# A nanobody against SarZ

The target was the HTH-type transcriptional regulator SarZ from Eubacteriales.

Target sequence: MNTDALKLENQLCFPLYACAKEVVRKYKPFLDEIGITYTQYITMMVLWEHRSINVKTLGEYLYLDSGTLTPLLKKLEGMGLIKRRRLETDERNVIVDLTEQGEKLKLDAVGIPEKIGACISLEEEEAKTLYRILYKILKQ

Starting nanobody, numbered sequentially along the chain: QVQLQESGGGLVQPGGSLRLSCAASGDIDDFISLGWYRQSPGKQRELVATIAEHGRTSHVYSVKGRFTISRENAKNAWYLQMNSLKPEDTGVYYCHALSFLFRPSWGQGTQVTVSS

Backbone model:
């Protein structure tokens, strides 16, 4: 029985997990200034693009299940950034709409991607390779 | 430094169509995002459409359903098909590419005028 595979330093998946947490931590000072969390931020990015989207499709874009998404959307709605409505033709189909307040928040967020880029020091070829690997894993 | 060159602008009547092209001097696979921006008279430059390296496209709400971004890697080029043009679409259109380190490259701009 080979137990070397059970050593933490021999894991490929652990540094991926640890890096994901570290990236979210780097966002925190910038997101605190605009009053939202990382998961709220990525949700708003989808809505800034789509303006209106059903919850199922939103979950697919964010790689989030309904158990995570429902309380997230409830919080965003309580902050006045989105509104939820049911379709008259299918009450199980919930639509998320961007509010005027939610759209204005985009102006406060516009600089964040550049600030994060400055915090993550990768050579361009490393960034290109990492992007392609991550989306390969995510599309499986 | 990658150079970007737009073509296909011009004068068109309302309801007409134009196809803008952007040619890059380098490999467009080296960019995380390719796009089009426009600047109307007296306004700031605004995003029109993007296509991500992983394939997802995005269009600003005012052009959704009328404009389509596409890319052709073999020609190091991307395009904006503009249908059902309106006078408010008038402006200078810039192609734009964003590196994987989020550094922008811009074209020189091409004039689109929608007028009777």
């Amino acid at each position: 029985m080979n137990t070397d595979a059970l050593k933490l330093e021999n894991q490929l998946c652990f540094p991926l997990y640890a890096c994901a947490k570290e990236v979210v931590r780097k966002y925190k000072p910038f997101l605190d200034e605009i009053g939202i969390t990382y998961t709220q931020y990525i949700t708003m990015m989808v809505l800034w693009e789509h303006r209106s989207i059903n919850v199922k499709t939103l979950g697919e874009y964010l790689y989030l299940d309904s158990g995570t998404l429902t309380p997230l959307l409830k919080k965003l709605e309580g902050m006045g950034l989105i509104k939820r409505r049911r379709l008259e033709t299918d009450e199980r189909n919930v639509i998320v709409d961007l509010t005027e307040q939610g759209e204005k928040l985009k102006l406060d967020a516009v600089g964040i991607p550049e600030k994060i880029g400055a915090c993550i020091s990768l050579e361009e070829e490393e960034a290109k390779t990492l992007y392609r690997i991550l989306y390969k894993i995510l599309k499986q | 430094q990658v150079q970007l060159q737009e073509s296909g602008g011009g004068l068109v009547q309302p309801g007409g169509s134009l196809r803008l092209s952007c040619a890059a001097s380098g490999d467009i696979d080296d960019f995380i995002s390719l796009g089009w921006y426009r600047q109307s008279p007296g306004k700031q430059r605004e995003l029109v459409a993007t296509i991500a390296e992983h394939g997802r496209t995005s269009h600003v709400y005012s052009v959704k359903g009328r404009f389509t971004i596409s890319r052709e890697n073999a020609k190091n080029a991307w395009y904006l098909q503009m249908n059902s043009l309106k006078p408010e679409d008038t402006g200078v259109y810039y192609c734009h590419a964003l590196s994987f380190l989020f550094r922008p490259s811009w074209g020189q701009g091409t004039q689109v005028t929608v007028s009777s």

All structures and binding effects described here are computational estimates that would need to be confirmed by experiment.

## CDR3 and the neighboring loops

The first variant combined S99L, F100V and L101T in the binder's CDR3. F100 had rested against the target's A127, K128 and Y131, L101 against E123 and E124, and S99 had grazed E124. The set was predicted to be very harmful, leaving the starting design as the reference. No reliable pose emerged, perhaps because the shorter valine and threonine covered less of the target.

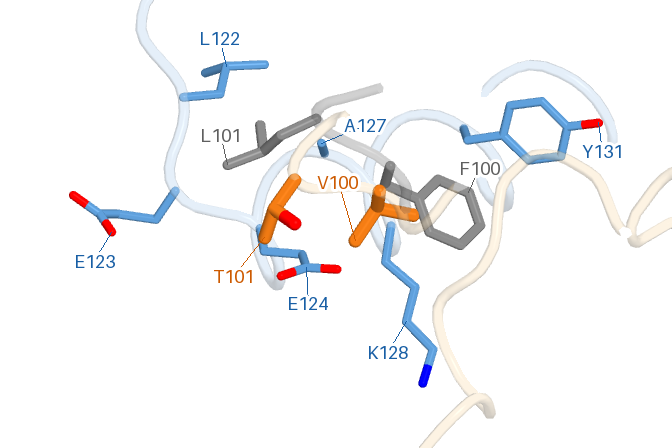
F100V and L101T overlaid on the reference pose near target E123, E124, A127, K128 and Y131, with old side chains gray, new ones orange and target residues blue. The close-ups each come from a single predicted structure, whose polar contacts are dashed; a bond that most other predictions lack is treated as absent in the text.

Next came D30N, R56P and F100P. Besides F100's packing, these touched D30's salt bridge to the target's K128, its closeness to like-charged E125, and R56's contact with target Y61. The combination was predicted to be harmless but no improvement, and was not kept. In a shifted pose, P100 retained all three of phenylalanine's partners, N30 lay against K128 and R132, and P56 brushed E49. New contacts, including a backbone hydrogen bond from binder D27 to K128, may have offset lost polar bonds in CDR2.

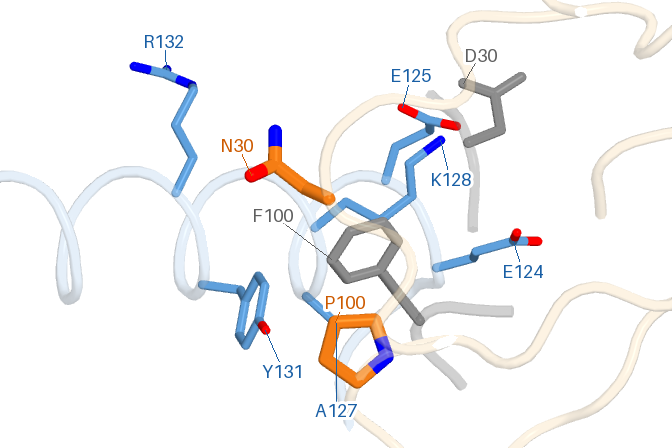
F100P and D30N beside target E125, A127, K128, Y131 and R132.

E53D shortened a CDR2 residue that had packed against the target's Y131 and formed a salt bridge with R132, while F100Q and L101K replaced the two CDR3 packing residues. The predicted effect was severely harmful. The binder had no dependable placement, plausibly because polar side chains suited that packing poorly.

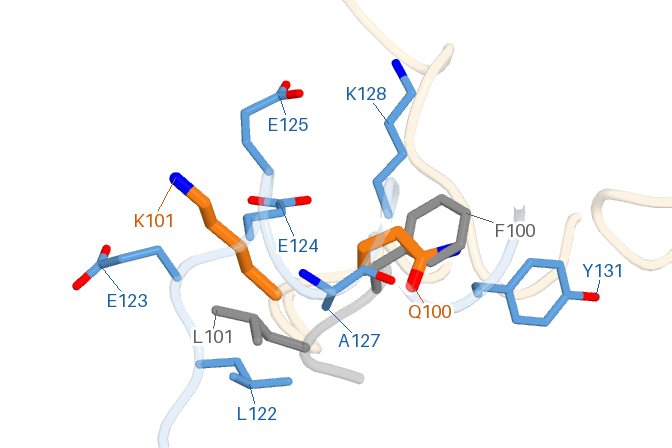
F100Q and L101K overlaid on the reference pose near target E123, E124, K128 and Y131.

D29N, in CDR1, altered a residue with a backbone hydrogen bond to the target's R132, and came with F100I and L101Y at the same CDR3 contacts. This too was predicted to be very harmful. The pose became uncertain although position 100 remained hydrophobic, suggesting that this property alone did not secure the fit.

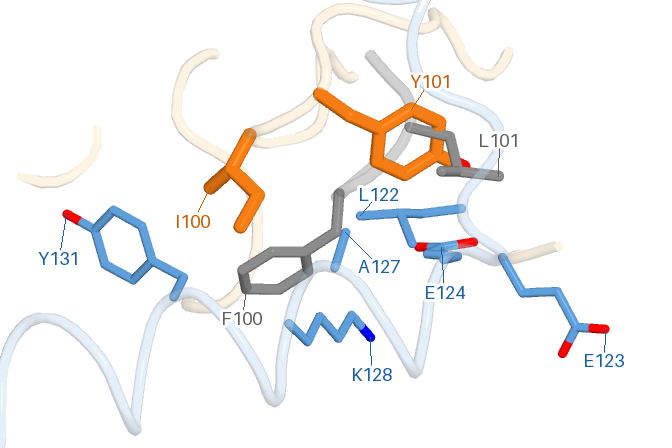
L101Y and F100I with target E123, E124, A127, K128 and Y131.

Another variant joined H54Y, L101Y and F102L. H54 had packed against the target's Y131 and Y135, with backbone hydrogen bonds to Y131 and K139. L101 had met E123 and E124, while F102 had no lasting partner. The trio was predicted to be harmful. No trustworthy pose was found, and either bulkier tyrosine might have been responsible.

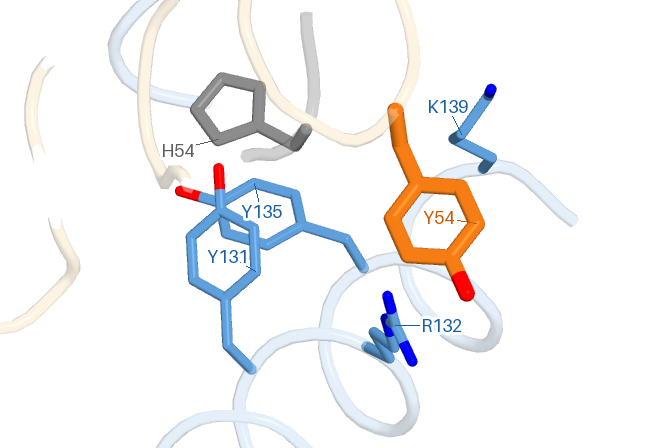
H54Y beside target Y131, Y135 and K139.

F100L and L101Y changed only the pair lying along the target's E123 to Y131 stretch. Their predicted effect was strongly harmful. With the pose again unresolved, altering these two residues was evidently enough to unsettle the modelled interface.

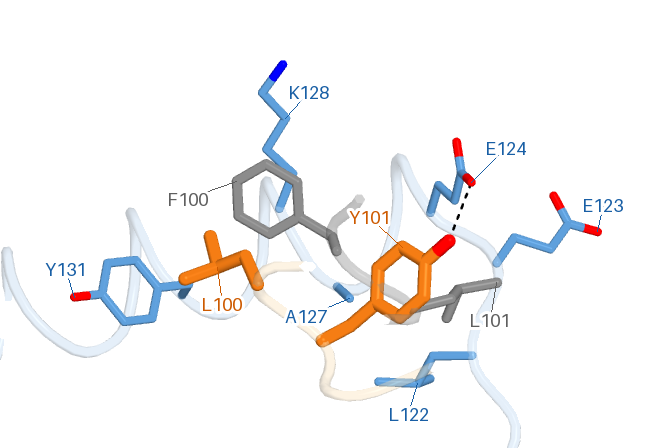
L101Y and F100L facing target E123, E124, A127, K128 and Y131.

R56K and L101F replaced the residues touching the target's Y61 and its E123 and E124, respectively. The pair was predicted to be very harmful and gave no settled pose. The charge at 56 and F100 were both preserved, so a ring at 101 may have fitted badly, though lysine could not be cleared.

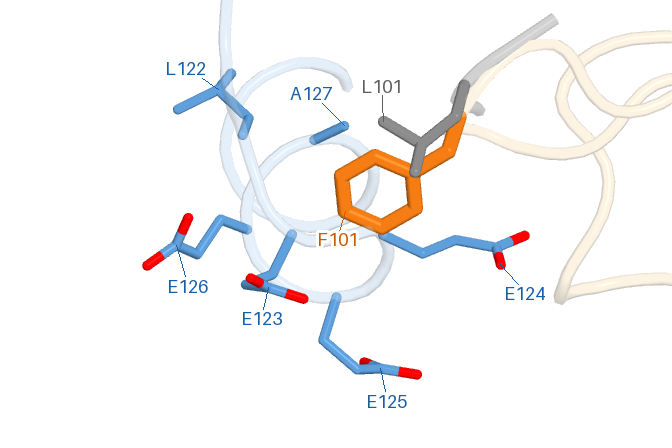
L101F overlaid on the reference pose near target L122, E123 and E124.

## CDR1 at the target's Y131

I32Y alone changed a residue that had packed against the target's Y131. It was predicted to be harmful. The binder lost its defined position, possibly because a long, hydroxyl-bearing ring could not fit where the compact isoleucine had.

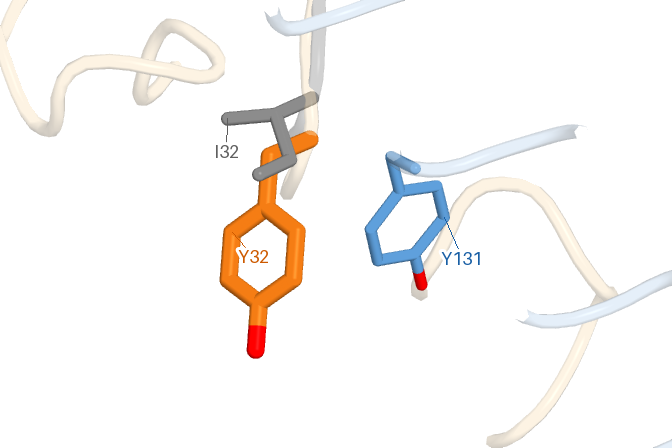
I32Y next to target Y131.

## CDR2 between the target's E49 and Y131

T50Y enlarged a CDR2 residue that had made no consistent target contact. This substitution was predicted to be very helpful, and the variant became the reference. Y50 packed against the target's E49 and hydrogen-bonded to it, probably because tyrosine spanned a gap that threonine could not. Binder D29 and R56 gained salt bridges to K128 and E49, and S99 a hydrogen bond to E124, although H54 and R56 each lost some earlier contacts.

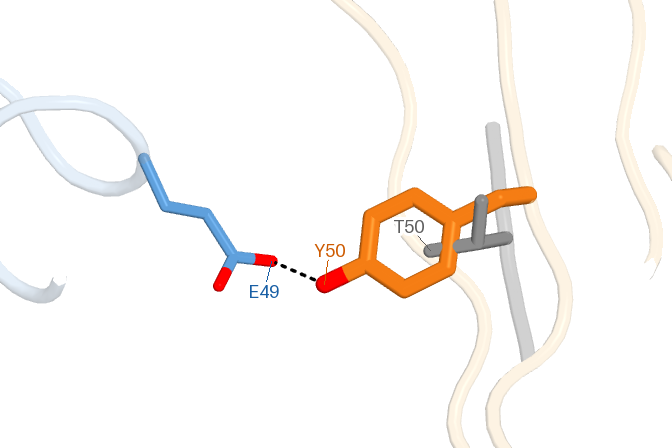
T50Y beside target E49.

E53H and T57K followed. E53 had contacted the target's Y131 and paired with R132, whereas T57 had no steady partner. Together they were predicted to be helpful and were carried forward. H53 still lay against Y131, K57 stayed free, and H54 regained its packing on Y131 and backbone hydrogen bonds to Y131 and K139. Better seating of this loop may have outweighed the loss of salt bridges to R132 and E49 and of the S99 hydrogen bond.

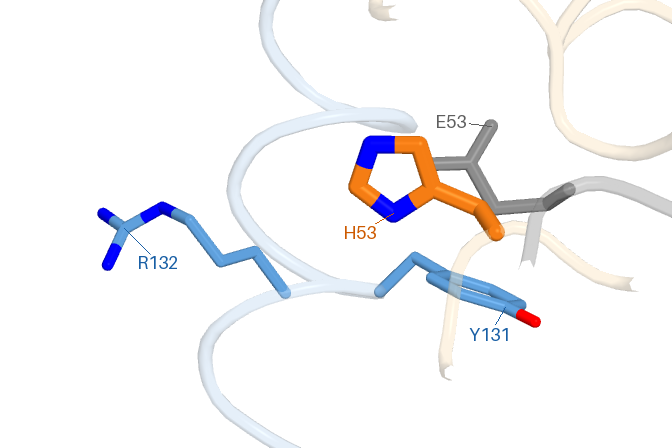
E53H near target Y131 and R132.

## The three loops along the target's E124 to Y135 helix

R56K, S99Q and F100L altered the binder's contact with target Y61, its light touch on E124, and its packing against A127, K128 and Y131. The prediction was strongly harmful. No credible pose remained, as with the earlier variants containing F100L or R56K, so the cause could not be narrowed down.

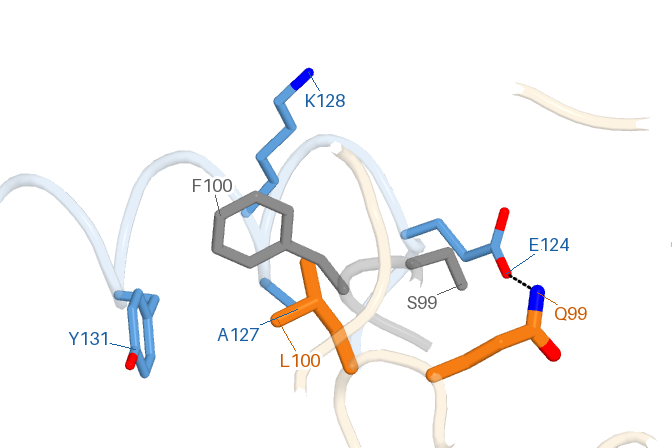
F100L and S99Q near target E124, A127, K128 and Y131.

I32L and H53Y replaced two residues that both leaned on the target's Y131. They were predicted to be harmful. Both new side chains still touched Y131, and Y53 also reached K128, but H54 lost its backbone hydrogen bond to Y131. The altered shapes may have nudged the loop out of place.

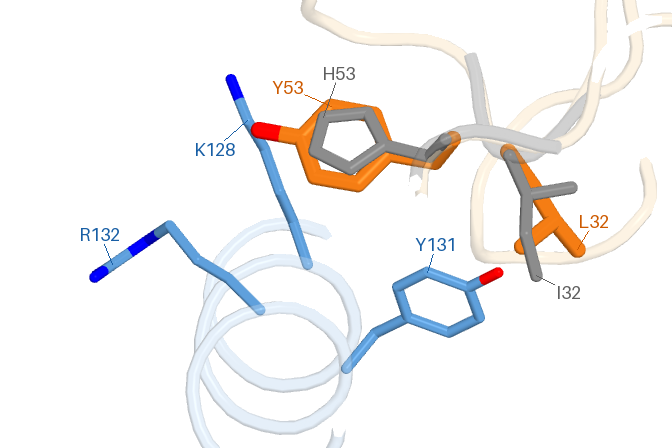
H53Y and I32L around target K128 and Y131.

H53A and H54I removed the adjacent histidines, which had both packed against the target's Y131, with H54 also engaging Y135 and K139. This pair was likewise predicted to be harmful. Contact with the tyrosines persisted and S99 regained its bond to E124, but the backbone bond to K139 and D29's salt bridge to K128 disappeared. The histidine rings may have positioned the loop better than aliphatic side chains did.

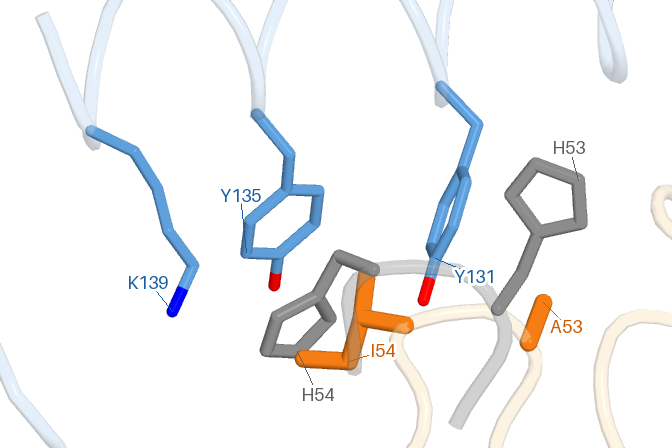
H54I and H53A with target Y131, Y135 and K139.

I32L and F100M changed two residues sharing the target's Y131, with F100 also covering A127 and K128. The result was predicted to be very harmful, with no reliable pose. Because L32 had been compatible with a pose earlier, the flexible methionine was the likelier cause.

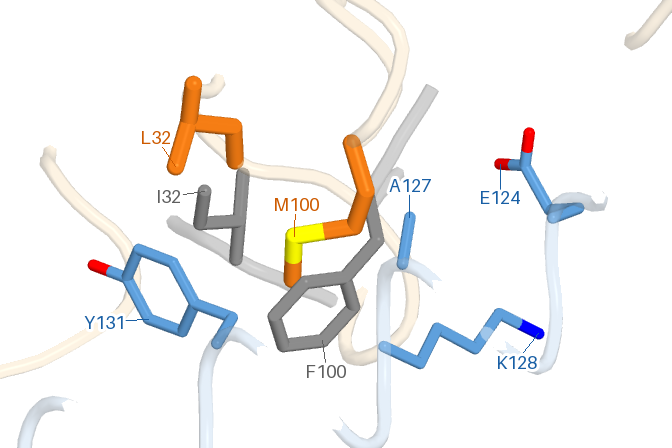
F100M and I32L beside target A127, K128 and Y131.

## CDR2 and the framework around the target's E49 and H50

A52R came with L98V. A52 had only skimmed the target's Y131, and L98 had no regular contact. The pair was predicted to be helpful and became the reference. R52 formed a salt bridge with the target's E49, while V98 remained out of contact. Y50 and S58 gave up their hydrogen bonds to E49, but Y50 now packed against and hydrogen-bonded to target H50, and framework L47 met E49. The new charge pairing probably contributed, although it was not tested alone.

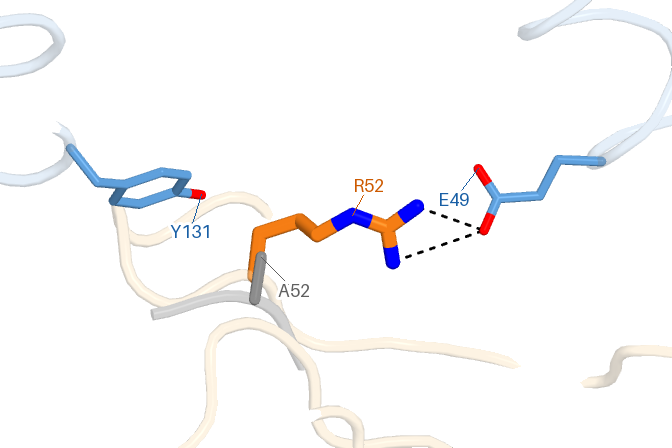
A52R with target E49 and Y131.

F31Y, S58A and H59Q were made together. S58 had by then been hydrogen-bonded to the target's Y61, and the other two had no stable partners. The set was predicted to be helpful and was kept. Y31 stayed free, A58 grazed the target's H50 and Y61, and Q59 grazed H50. The binder's own framework Y61 gained packing against target I95, though these changes did not clearly explain the benefit.

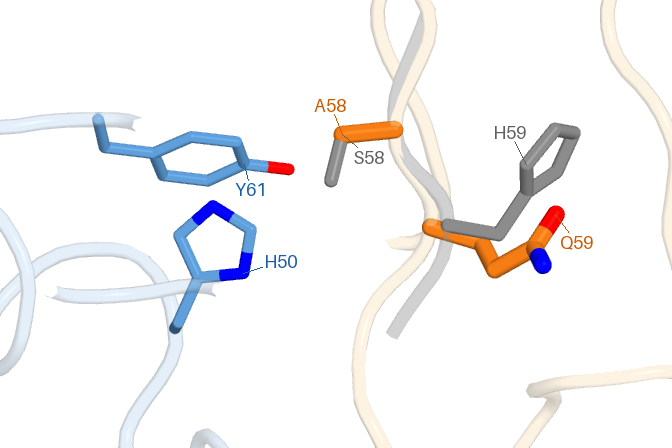
S58A and H59Q near target H50 and Y61.

## The whole interface

This last variant was the best overall, predicted to bind far better than the start and with a confidently modelled interface. It carried F31Y, T50Y, A52R, E53H, T57K, S58A, H59Q and L98V.

Final nanobody: QVQLQESGGGLVQPGGSLRLSCAASGDIDDYISLGWYRQSPGKQRELVAYIRHHGRKAQVYSVKGRFTISRENAKNAWYLQMNSLKPEDTGVYYCHAVSFLFRPSWGQGTQVTVSS

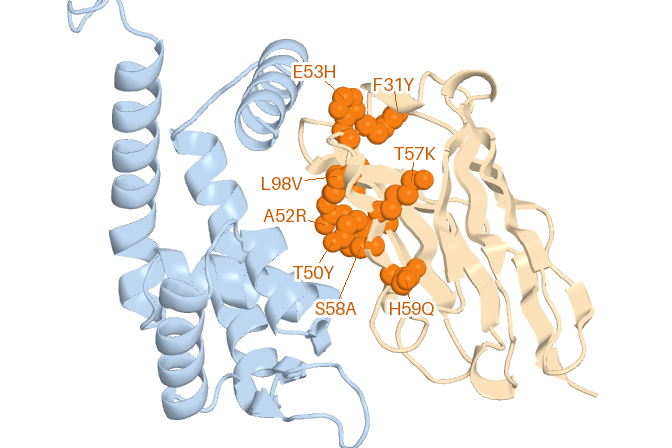
The final complex, with the target pale blue, the binder pale orange and side chains differing from the start as orange spheres.

The predictions favored a binder that held two patches. Around the target's Y131, they favored compact, hydrophobic I32, histidines at 53 and 54, and F100, with L101 against E124 and acidic D29 and D30 paired with K128. At the target's E49 and H50, they favored long side chains with polar ends: tyrosine at 50, the only gain traced to one substitution, and positively charged arginine at 52. R56 and the framework's L47 and Y61 added packing nearby.

They disfavored tyrosine at 32, the tested replacements of the histidines, and changes to the CDR3 pair. Every variant altering L101 lost its pose, as did every variant altering F100 except the one with proline, though neither position was ever changed alone.